A leucine on one of the target's helices is the shared contact of this site: a tyrosine, a phenylalanine and a leucine from the binder all rest against it. The target is a ribokinase from an unclassified member of the Chloroflexota, an enzyme family that phosphorylates ribose, and the sequence shown may be only one domain of it. The binder is a minibinder of 88 residues. Nothing here is measured in a laboratory; structures and outcomes alike are computed, each effect being judged from how a structure prediction model rates the interface.

Target sequence: MIIVLGRPALALPPASLPPASPPLAPRTHRDDTRGFDGRDGLDGLGALVAVATAGTGAAVQLVGSVGDDREGDEVIIRLGRAGVGHAALLRDPAGRTPVTGLEREPVPRLDAQDVELGLRYLSEVRVLVLAEPLDGEAQAVALEGARYHGAEVVALVTSGSVPDPDLADAGTVLEAPPEDLEAFVQVVARYAAGMEAGKSAAEAFREATDAVGWERADA

Starting binder sequence: GDFAELDAADDDADAPVTYREEIDDGRLEYEAYAGDDVILSLREDDGGRYYFLYNGKKKYLRLDLDRDLDDALDDFRAFVAALFGIRV

In silico complex, binder last:
């Protein structure tokens, strides 16, 4: 299975979100919300990658934290609806679940102990996606956990970041673009799913980029 | 590997993990101890939901139609085994 490590957020306040009710009406192909708009009211790079990964049919778990609040309840419900496992997602009563566009502090904590627990509790991990920066201790624990599982590492970093040699030595480092994350999230999800299915990194990455259909800027 | 090594000590000298069941105000409380210190608790909230208390954080368990309290206790013991390995 695939672990995505990152703290989720809501895209909108709970009062502004569409109902999390089951889709009783038949869905049409042209009303496919699983594409870019298939975020299910979630935000945070880890949550977006995890939802996209579930959309490939791969087994995925999100390791992270939310607050012990209504917003955290909405995150968990929406992860479940998207097919994202949350068995190692923690609630921090001292933190407030992030909502995009709102200042909510303190953020839920995710320390080295929490990361280590997630990686020890979950089994058969073949790919670990690091979808947010970690402090040095938490990063070291994540990389050691990946070595324990024999898992491929995919680290998502901000564009223009100074490369961390420990991440580069451990696996693939992918730079998230500053805007228009949709294609990037789909590439990461398909890449992780390909490697989970046993493809080499080179083959999985090539198939992921081909499947997303990146149009070349031709003069 | 250091991460791979679990401290599966059978020795009394290293304060092994023990389990105690308590009823507090009519609700089940199941606890893992290292010596006299509680390291993990399985608790029930006011709405009847079970959760683990770990590192100041909660992990809620969902008891669905295919799960019962015995399944929750099995998950709790698996979670404790993971915590015990962290202390190595």
């Amino acid at each position: 299975m695939i672990i995505v490590l990152g703290r989720p957020a809501l895209a909108l306040p709970p009062a502004s979100l569409p109902p999390a009710s089951p889709p009783l009406a038949p869905r049409t192909h042209r009303d496919d919300t699983r594409g870019f708009d298939g975020r299910d009211g979630l935000d945070g790079l880890g949550a977006l990658v995890a939802v996209a990964t579930a959309g490939t049919g791969a087994a995925v778990q999100l390791v992270g934290s939310v607050g012990d609040d209504r917003e955290g309840d909405e995150v968990i419900i929406r992860l479940g609806r998207a097919g994202v496992g949350h068995a190692a997602l923690l609630r921090d009563p001292a933190g407030r679940t992030p909502v995009t566009g709102l200042e909510r502090e303190p953020v839920p904590r995710l320390d080295a102990q929490d990361v280590e627990l997630g990686l020890r509790y979950l089994s058969e991990v073949r790919v670990l996606v690091l979808a947010e920066p970690l402090d040095g201790e938490a990063q070291a624990v994540a990389l050691e956990g990946a070595r324990y599982h024999g898992a491929e590492v995919v680290a998502l970093v901000t564009s223009g970041s100074v490369p961390d040699p420990d991440l580069a030595d451990a696996g693939t480092v992918l730079e998230a673009p500053p805007e228009d994350l949709e294609a990037f999230v789909q590439v990461v999800a398909r890449y992780a799913a390909g490697m989970e299915a046993g493809k080499s990194a080179a083959e999985a990455f090539r198939e992921a980029t081909d499947a997303v259909g990146w149009e070349r800027a031709d003069a | 590997g250091d991460f791979a090594e679990l401290d599966a000590a059978d020795d009394d000298a290293d304060a092994p993990v023990t389990y105690r069941e308590e009823i507090d105000d009519g609700r089940l409380e199941y606890e893992a101890y290292a010596g006299d210190d509680v390291i993990l608790s399985l608790r029930e909230d006011d709405g009847g939901r079970y959760y683990f208390l770990y590192n100041g954080k909660k992990k809620y368990l969902r008891l669905d139609l295919d799960r019962d309290l015995d399944d929750a206790l099995d998950d709790f013991r698996a979670f404790v085994a993971a915590l015990f390995g962290i202390r190595v």

The shared leucine is target Leu117. On the binder, Tyr54 on strand 4 and Phe79 and Leu83 on helix 2 contact it, and Phe79 also touches target Tyr121. Beside this oily patch the target is acidic. Binder Lys57, on strand 5, forms salt bridges with target Asp111 and Asp114, and its neighbor Lys58 pairs with target Asp68. Lys59 lies against target Ala87, while Asn55, in a loop, hydrogen-bonds to target Asp111, Gln113 and Asp114. This starting design is the first incumbent.

The first substitution is leucine in place of Lys57. As a variant of the incumbent, this design is predicted to be a weaker binder of the target, and the incumbent stays. Lys57 bridges to target Asp111 and Asp114 and also lies along Leu90 and Asp92, with target Arg109 close by as a like charge. The model does not settle on a placement for the variant, so its new contacts are unknown. The likely cost is the positive charge, which leucine cannot supply to the two aspartates.

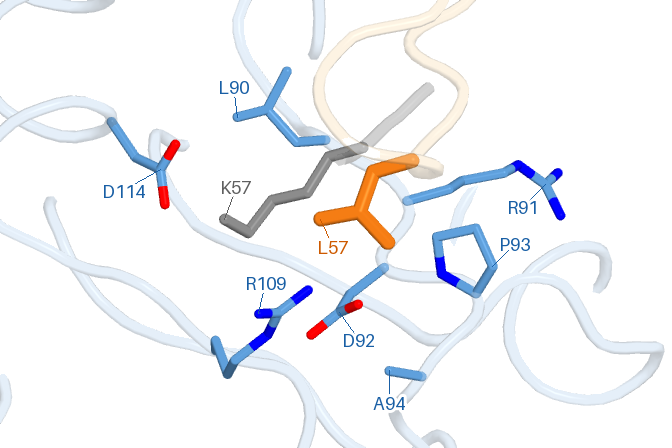
Leucine in place of binder Lys57, laid onto the earlier design's pose, with target Leu90, Asp92, Arg109 and Asp114 among the residues drawn; the old side chain is gray, the new one orange and the target blue. In every panel, a dashed line is a polar contact in that particular model; the text counts only contacts that most of the models share.

The next design carries histidine in place of Asn55. Its predicted binding drops, and the incumbent is retained. Asn55 sits in the loop between strands 4 and 5 and hydrogen-bonds to target Asp111, Gln113 and Asp114. No reliable placement emerges for the histidine. A plausible reading is that the bulkier ring cannot keep all three of those polar contacts.

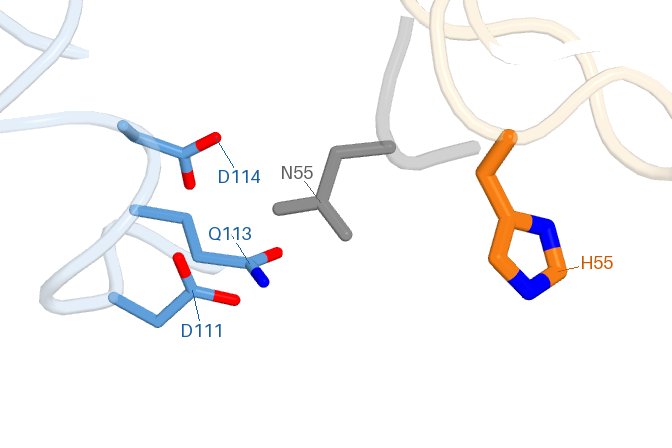
Histidine in place of binder Asn55, laid onto the earlier design's pose, with target Asp111, Gln113 and Asp114.

One residue earlier, on strand 4, histidine replaces Tyr54. The design containing this substitution is predicted to bind the target more loosely, so the incumbent is unchanged. Tyr54 lies against target Leu117, but the model gives no dependable position for the histidine, and the contacts do not establish why the prediction falls.

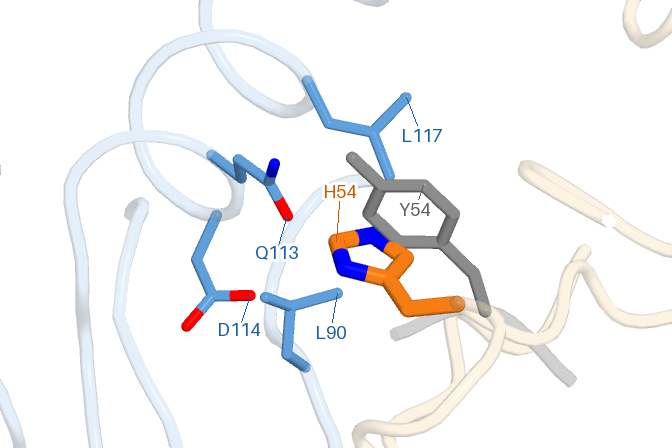
Histidine in place of binder Tyr54, with target Leu90, Gln113, Asp114 and Leu117.

The same histidine at position 54 is then paired with tyrosine in place of Lys58. As a variant of the incumbent, the double substitution is predicted to be a weaker binder, and it is not carried forward. Lys58, on strand 5, pairs with target Asp68, touches Pro93 and shares a backbone-to-backbone hydrogen bond with Arg91. Tyrosine has no positive charge to offer Asp68, which may contribute, but the pair does not separate the two effects and the variant's pose is uncertain.

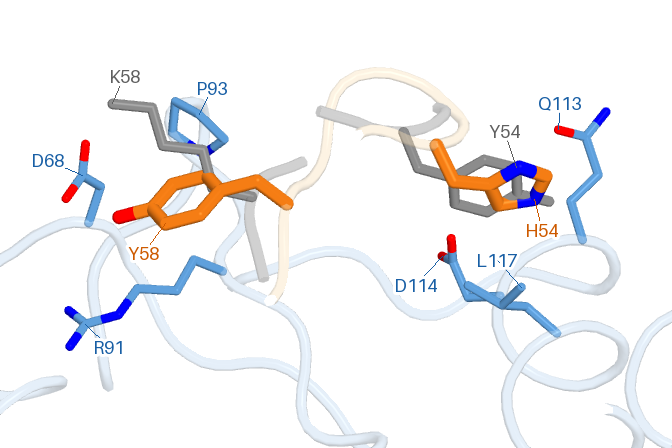
Histidine in place of binder Tyr54 and tyrosine in place of binder Lys58, with target Asp68, Arg91, Pro93 and Leu117 among the residues drawn.

At the start of the chain, alanine replaces Gly1. Binding is predicted to drop, and the incumbent stays. Gly1 has no steady contact with the target, and the variant has no trustworthy pose, so the contacts offer no explanation.

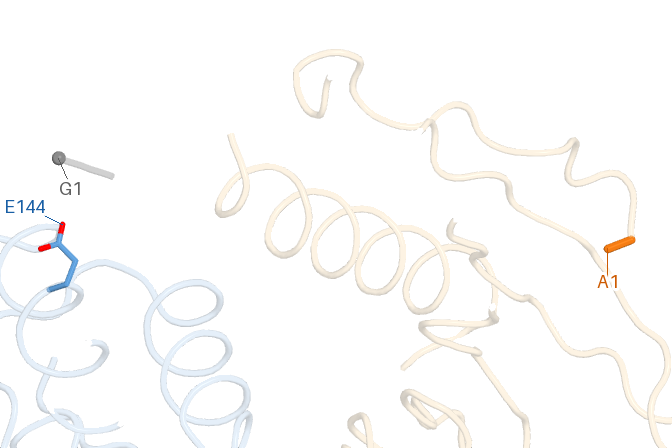
Alanine in place of binder Gly1, laid onto the earlier design's pose, with target Glu144.

Two substitutions come next: tyrosine in place of Phe3 and glutamate in place of Tyr54. The design containing both is predicted to bind more loosely, and the incumbent is kept. Phe3, in a loop, makes no steady contact with the target, whereas Tyr54 rests on Leu117. A charged glutamate is a poor match for that leucine, which may matter here, although the two changes are not tested apart and neither new side chain is placed with confidence.

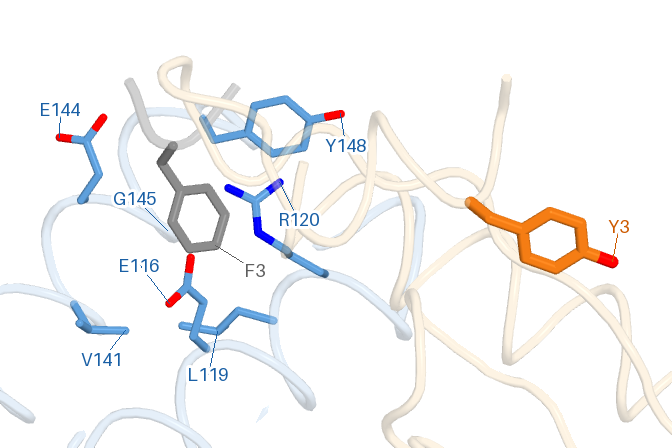
Tyrosine in place of binder Phe3, laid onto the earlier design's pose, with target Leu119, Arg120, Val141 and Glu144 among the residues drawn.

On helix 2, leucine replaces Ala82. As a variant of the incumbent, this design is predicted to be a weaker binder, and the incumbent stands. Ala82 touches target Arg120 and Tyr121. The variant's contacts are unresolved, but the larger leucine may crowd a place where a small side chain fits.

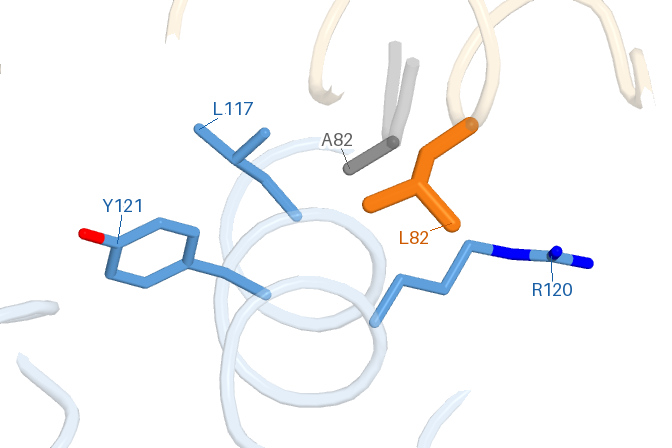
Leucine in place of binder Ala82, with target Leu117, Arg120 and Tyr121.

On strand 5, threonine replaces Lys59. Predicted binding drops, and the substitution is set aside. Lys59 lies against target Ala87 in the incumbent. Threonine is shorter and uncharged, so it probably reaches less of this part of the target, though its placement is not resolved.

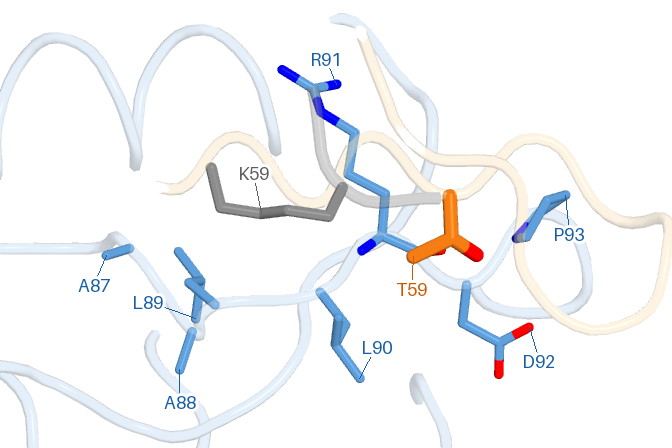
Threonine in place of binder Lys59, laid onto the earlier design's pose, with target Ala87, Ala88, Leu89 and Leu90 among the residues drawn.

Back on helix 2, tryptophan replaces Phe79. The design containing it is predicted to bind the target much more tightly, a large gain, and becomes the new incumbent. Phe79 contacts target Leu117 and Tyr121; Trp79 keeps both and adds Leu90. The larger aromatic surface probably covers more of this oily patch. Elsewhere, Lys59 gains a hydrogen bond to the backbone of target His86 and Phe3 reaches Val141, while Asp2 comes near Glu144, a like charge.

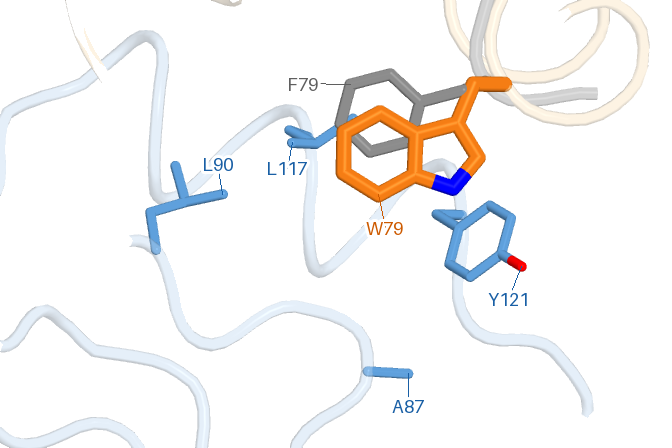
Tryptophan in place of binder Phe79, with target Ala87, Leu90, Leu117 and Tyr121.

With Trp79 in place, phenylalanine replaces Leu63, a loop residue. As a variant of the incumbent, this design is predicted to be an equally effective binder, and the incumbent is retained. Leu63 touches target Ile76; Phe63 keeps that contact and adds Ile77, and Lys58 also comes to rest against Asp68. The extra oily contact appears to bring little, perhaps because leucine already serves this spot adequately.

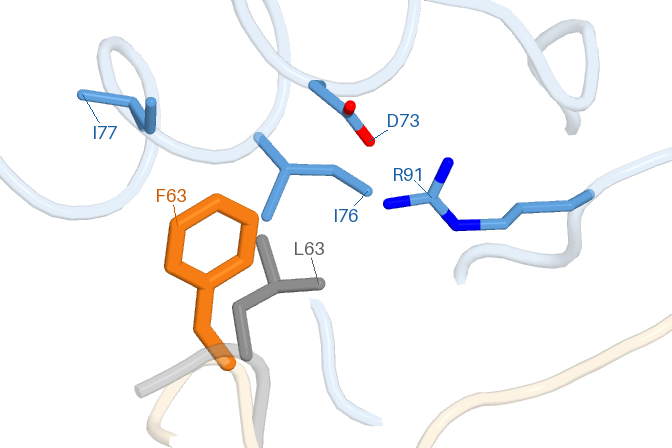
Phenylalanine in place of binder Leu63, with target Asp73, Ile76, Ile77 and Arg91.

Histidine in place of Tyr54 now returns, this time beside Trp79. Predicted binding rises, and this design becomes the incumbent. Locally, the change looks like a loss: Tyr54 hydrogen-bonds to the backbone of target Gln113 and lies against Gln113 and Leu117, while His54 only grazes those two. The gains are nearby, where Lys59 forms a hydrogen bond to the backbone of Ala87 and touches Leu90, and Trp79 meets Ala88. The benefit may therefore come through these neighbors. The same histidine is predicted to weaken binding when Phe79 is present, so its value seems to depend on its surroundings.

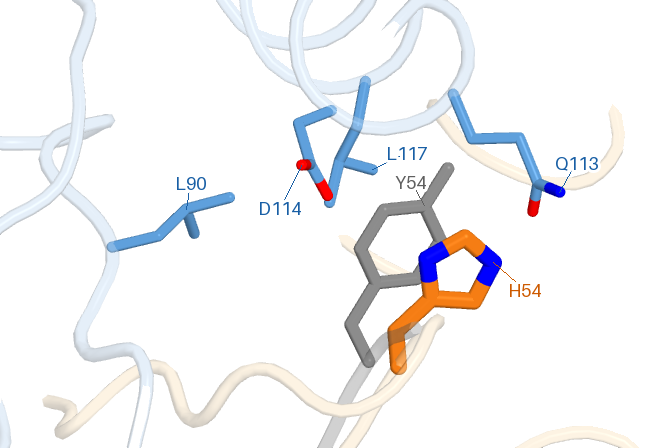
Histidine in place of binder Tyr54, with target Leu90, Gln113, Asp114 and Leu117.

Tyrosine in place of Lys58 is next tried alone. The design containing it is predicted to bind more loosely, and the incumbent stays. Tyr58 retains the backbone pairing with target Arg91, hydrogen-bonds to Asp68 and touches Asp68, Arg91 and Pro93. It gives up the salt bridge to Asp68, and the added contact evidently does not compensate for the missing charge. Lys59 also leaves Leu90, and Tyr60 leaves Arg91.

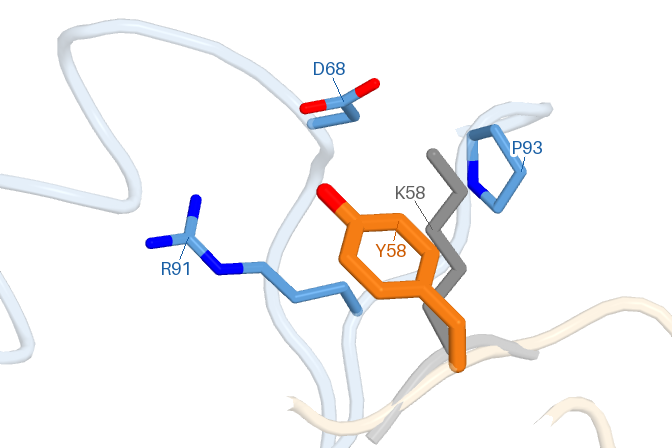
Tyrosine in place of binder Lys58, with target Asp68, Arg91 and Pro93.

Two further substitutions arrive together: glutamate in place of Ala4 and serine in place of Gly85. As a variant of the incumbent, this design is predicted to be a stronger binder, and it is carried forward. Position 4, in a loop, has no steady target contact before or after. Gly85, on helix 2, scarcely meets target Arg120, whereas Ser85 hydrogen-bonds to it through both its backbone and its side chain. Nearby, Ala78 gains contact with Tyr121, and Ile86 with Glu116 and Leu117, while Lys57 loses its contact with Arg91. The polar serine is a reasonable source of the gain, but the pair leaves its share unproven.

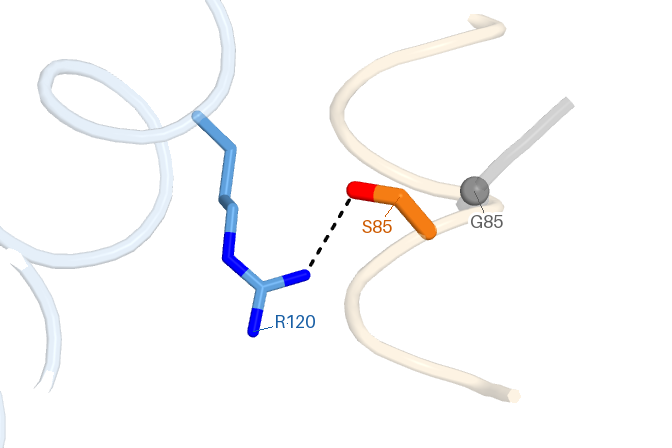
Serine in place of binder Gly85, with target Arg120.

Tyrosine in place of Lys58 is then combined with leucine in place of Lys59. Predicted binding drops sharply, and the incumbent remains. Tyr58 touches target Asp68, Arg91 and Pro93 but loses the salt bridge. Leu59 reaches Ala88 and Leu90 but loses the hydrogen bonds that Lys59 makes to the backbones of His86 and Ala87. Replacing two charged side chains with uncharged ones probably costs these polar links, though the shares are not separable here. On helix 2, Asp75 and Ala78 also lose Tyr121, and Ala82 loses Arg120.

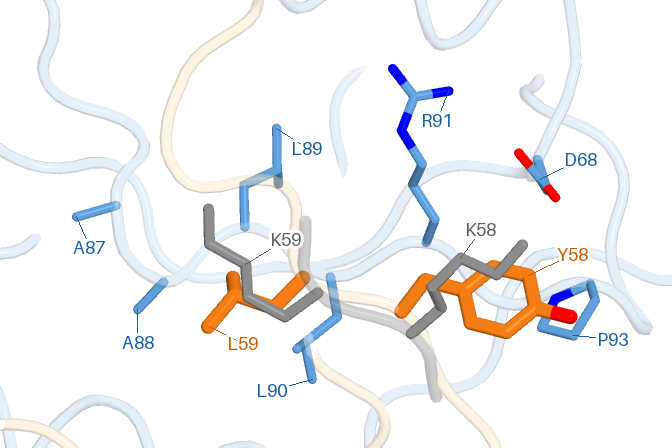
Tyrosine in place of binder Lys58 and leucine in place of binder Lys59, with target Asp68, Ala88, Leu90 and Arg91 among the residues drawn.

Tyrosine in place of Lys58 is also tested alone in this incumbent. The design containing it is predicted to bind the target far more loosely, and it is not adopted. Tyr58 again hydrogen-bonds to target Asp68 and gains contact with Arg91 and Pro93, yet the salt bridge is gone. The lost charge remains the simplest explanation. Lys59 also gives up its hydrogen bond to the backbone of Ala87.

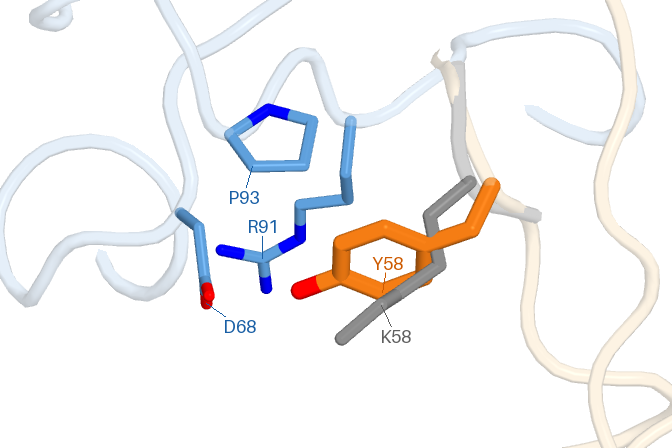
Tyrosine in place of binder Lys58, with target Asp68, Arg91 and Pro93.

At the neighboring Lys57, glutamine is substituted. As a variant of the incumbent, this design is predicted to be a far weaker binder, and the incumbent stands. Glutamine is polar but neutral, so it cannot form the salt bridges to target Asp111 and Asp114. Its pose is unresolved, but the result agrees with the leucine variant in suggesting that charge matters here.

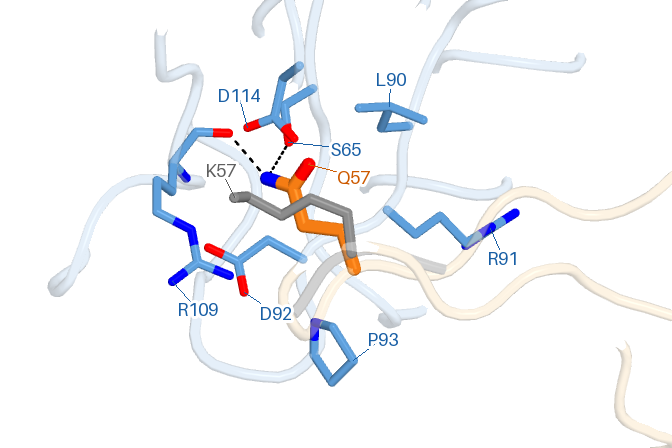
Glutamine in place of binder Lys57, with target Leu90, Asp92, Arg109 and Asp114 among the residues drawn.

Tyrosine in place of Lys58 next appears with arginine in place of Val88, near the end of the chain. Predicted binding drops, and the incumbent is kept. Tyr58 makes the same local exchange, losing the salt bridge to target Asp68 while touching Arg91 and Pro93. Position 88 has no steady target contact with either residue, so nothing visible there offsets the probable cost of the lost charge.

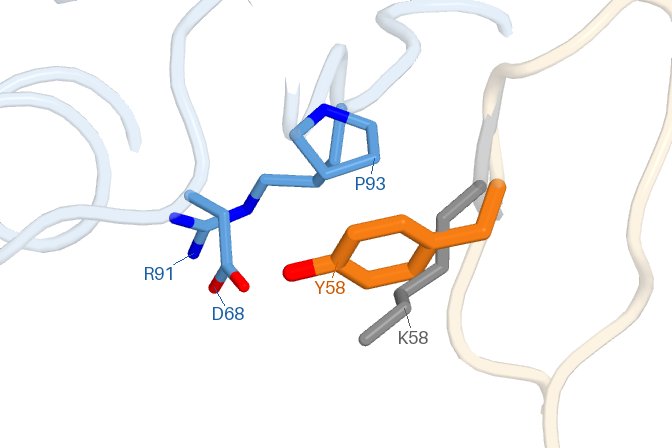
Tyrosine in place of binder Lys58, with target Asp68, Arg91 and Pro93.

Finally, leucine replaces Lys59 alone. The design containing it is predicted to bind the target far more loosely, leaving the incumbent unchanged. Leu59 touches target Ala88 and Leu90 but cannot make the hydrogen bonds to the backbones of His86 and Ala87, a likely cost. The whole pose also shifts: Asp75 and Ala78 lose Tyr121, and Trp79 loses Ala88.

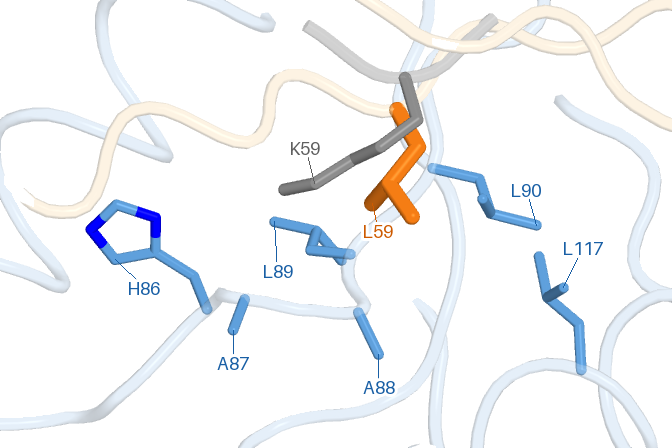
Leucine in place of binder Lys59, with target His86, Ala87, Ala88 and Leu90 among the residues drawn.

The best design overall thus carries Glu4, His54, Trp79 and Ser85, and it is predicted to bind far better than the starting design.

Final binder sequence: GDFEELDAADDDADAPVTYREEIDDGRLEYEAYAGDDVILSLREDDGGRYYFLHNGKKKYLRLDLDRDLDDALDDFRAWVAALFSIRV

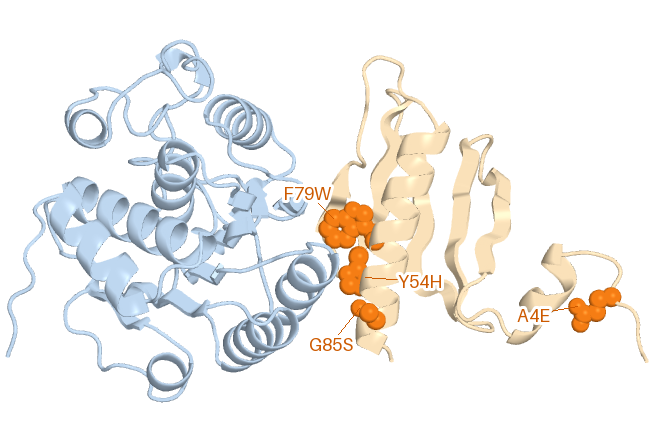
The whole final complex, with the target pale blue, the binder pale orange and the side chains that differ from the start shown as orange spheres.

What this target wants, as far as the predictions show, is a broad aromatic side chain set among well-placed polar and charged ones. They favor tryptophan over phenylalanine at position 79, where it meets target Ala88, Leu117 and Tyr121 in the final model. Leu83 and Ile86 extend the oily contact around Leu117, though neither is varied.

Along strand 5, the predictions favor keeping all three lysines. Lys57 answers Asp111 and Asp114, and neither leucine nor glutamine replaces it successfully. Lys58 answers Asp68, and tyrosine is disfavored in every combination tried, even where it adds contacts. Lys59 reaches the backbones of His86 and Ala87, and both threonine and leucine are disfavored there.

Asparagine is preferred to histidine at position 55, where it serves a polar corner, and alanine to leucine at position 82, beside Arg120 and Tyr121. Serine at position 85 offers hydrogen bonds to Arg120, but its benefit is seen only together with Glu4. Histidine at position 54 is favored only once Trp79 is present, so it is best treated as dependent on context.

The main thing to avoid is trading a lysine that holds an acidic or backbone partner for a neutral side chain, even one that touches more of the surface. Changes at positions without steady contact, such as Gly1, are harder to read, and their predicted effects should not be taken as rules.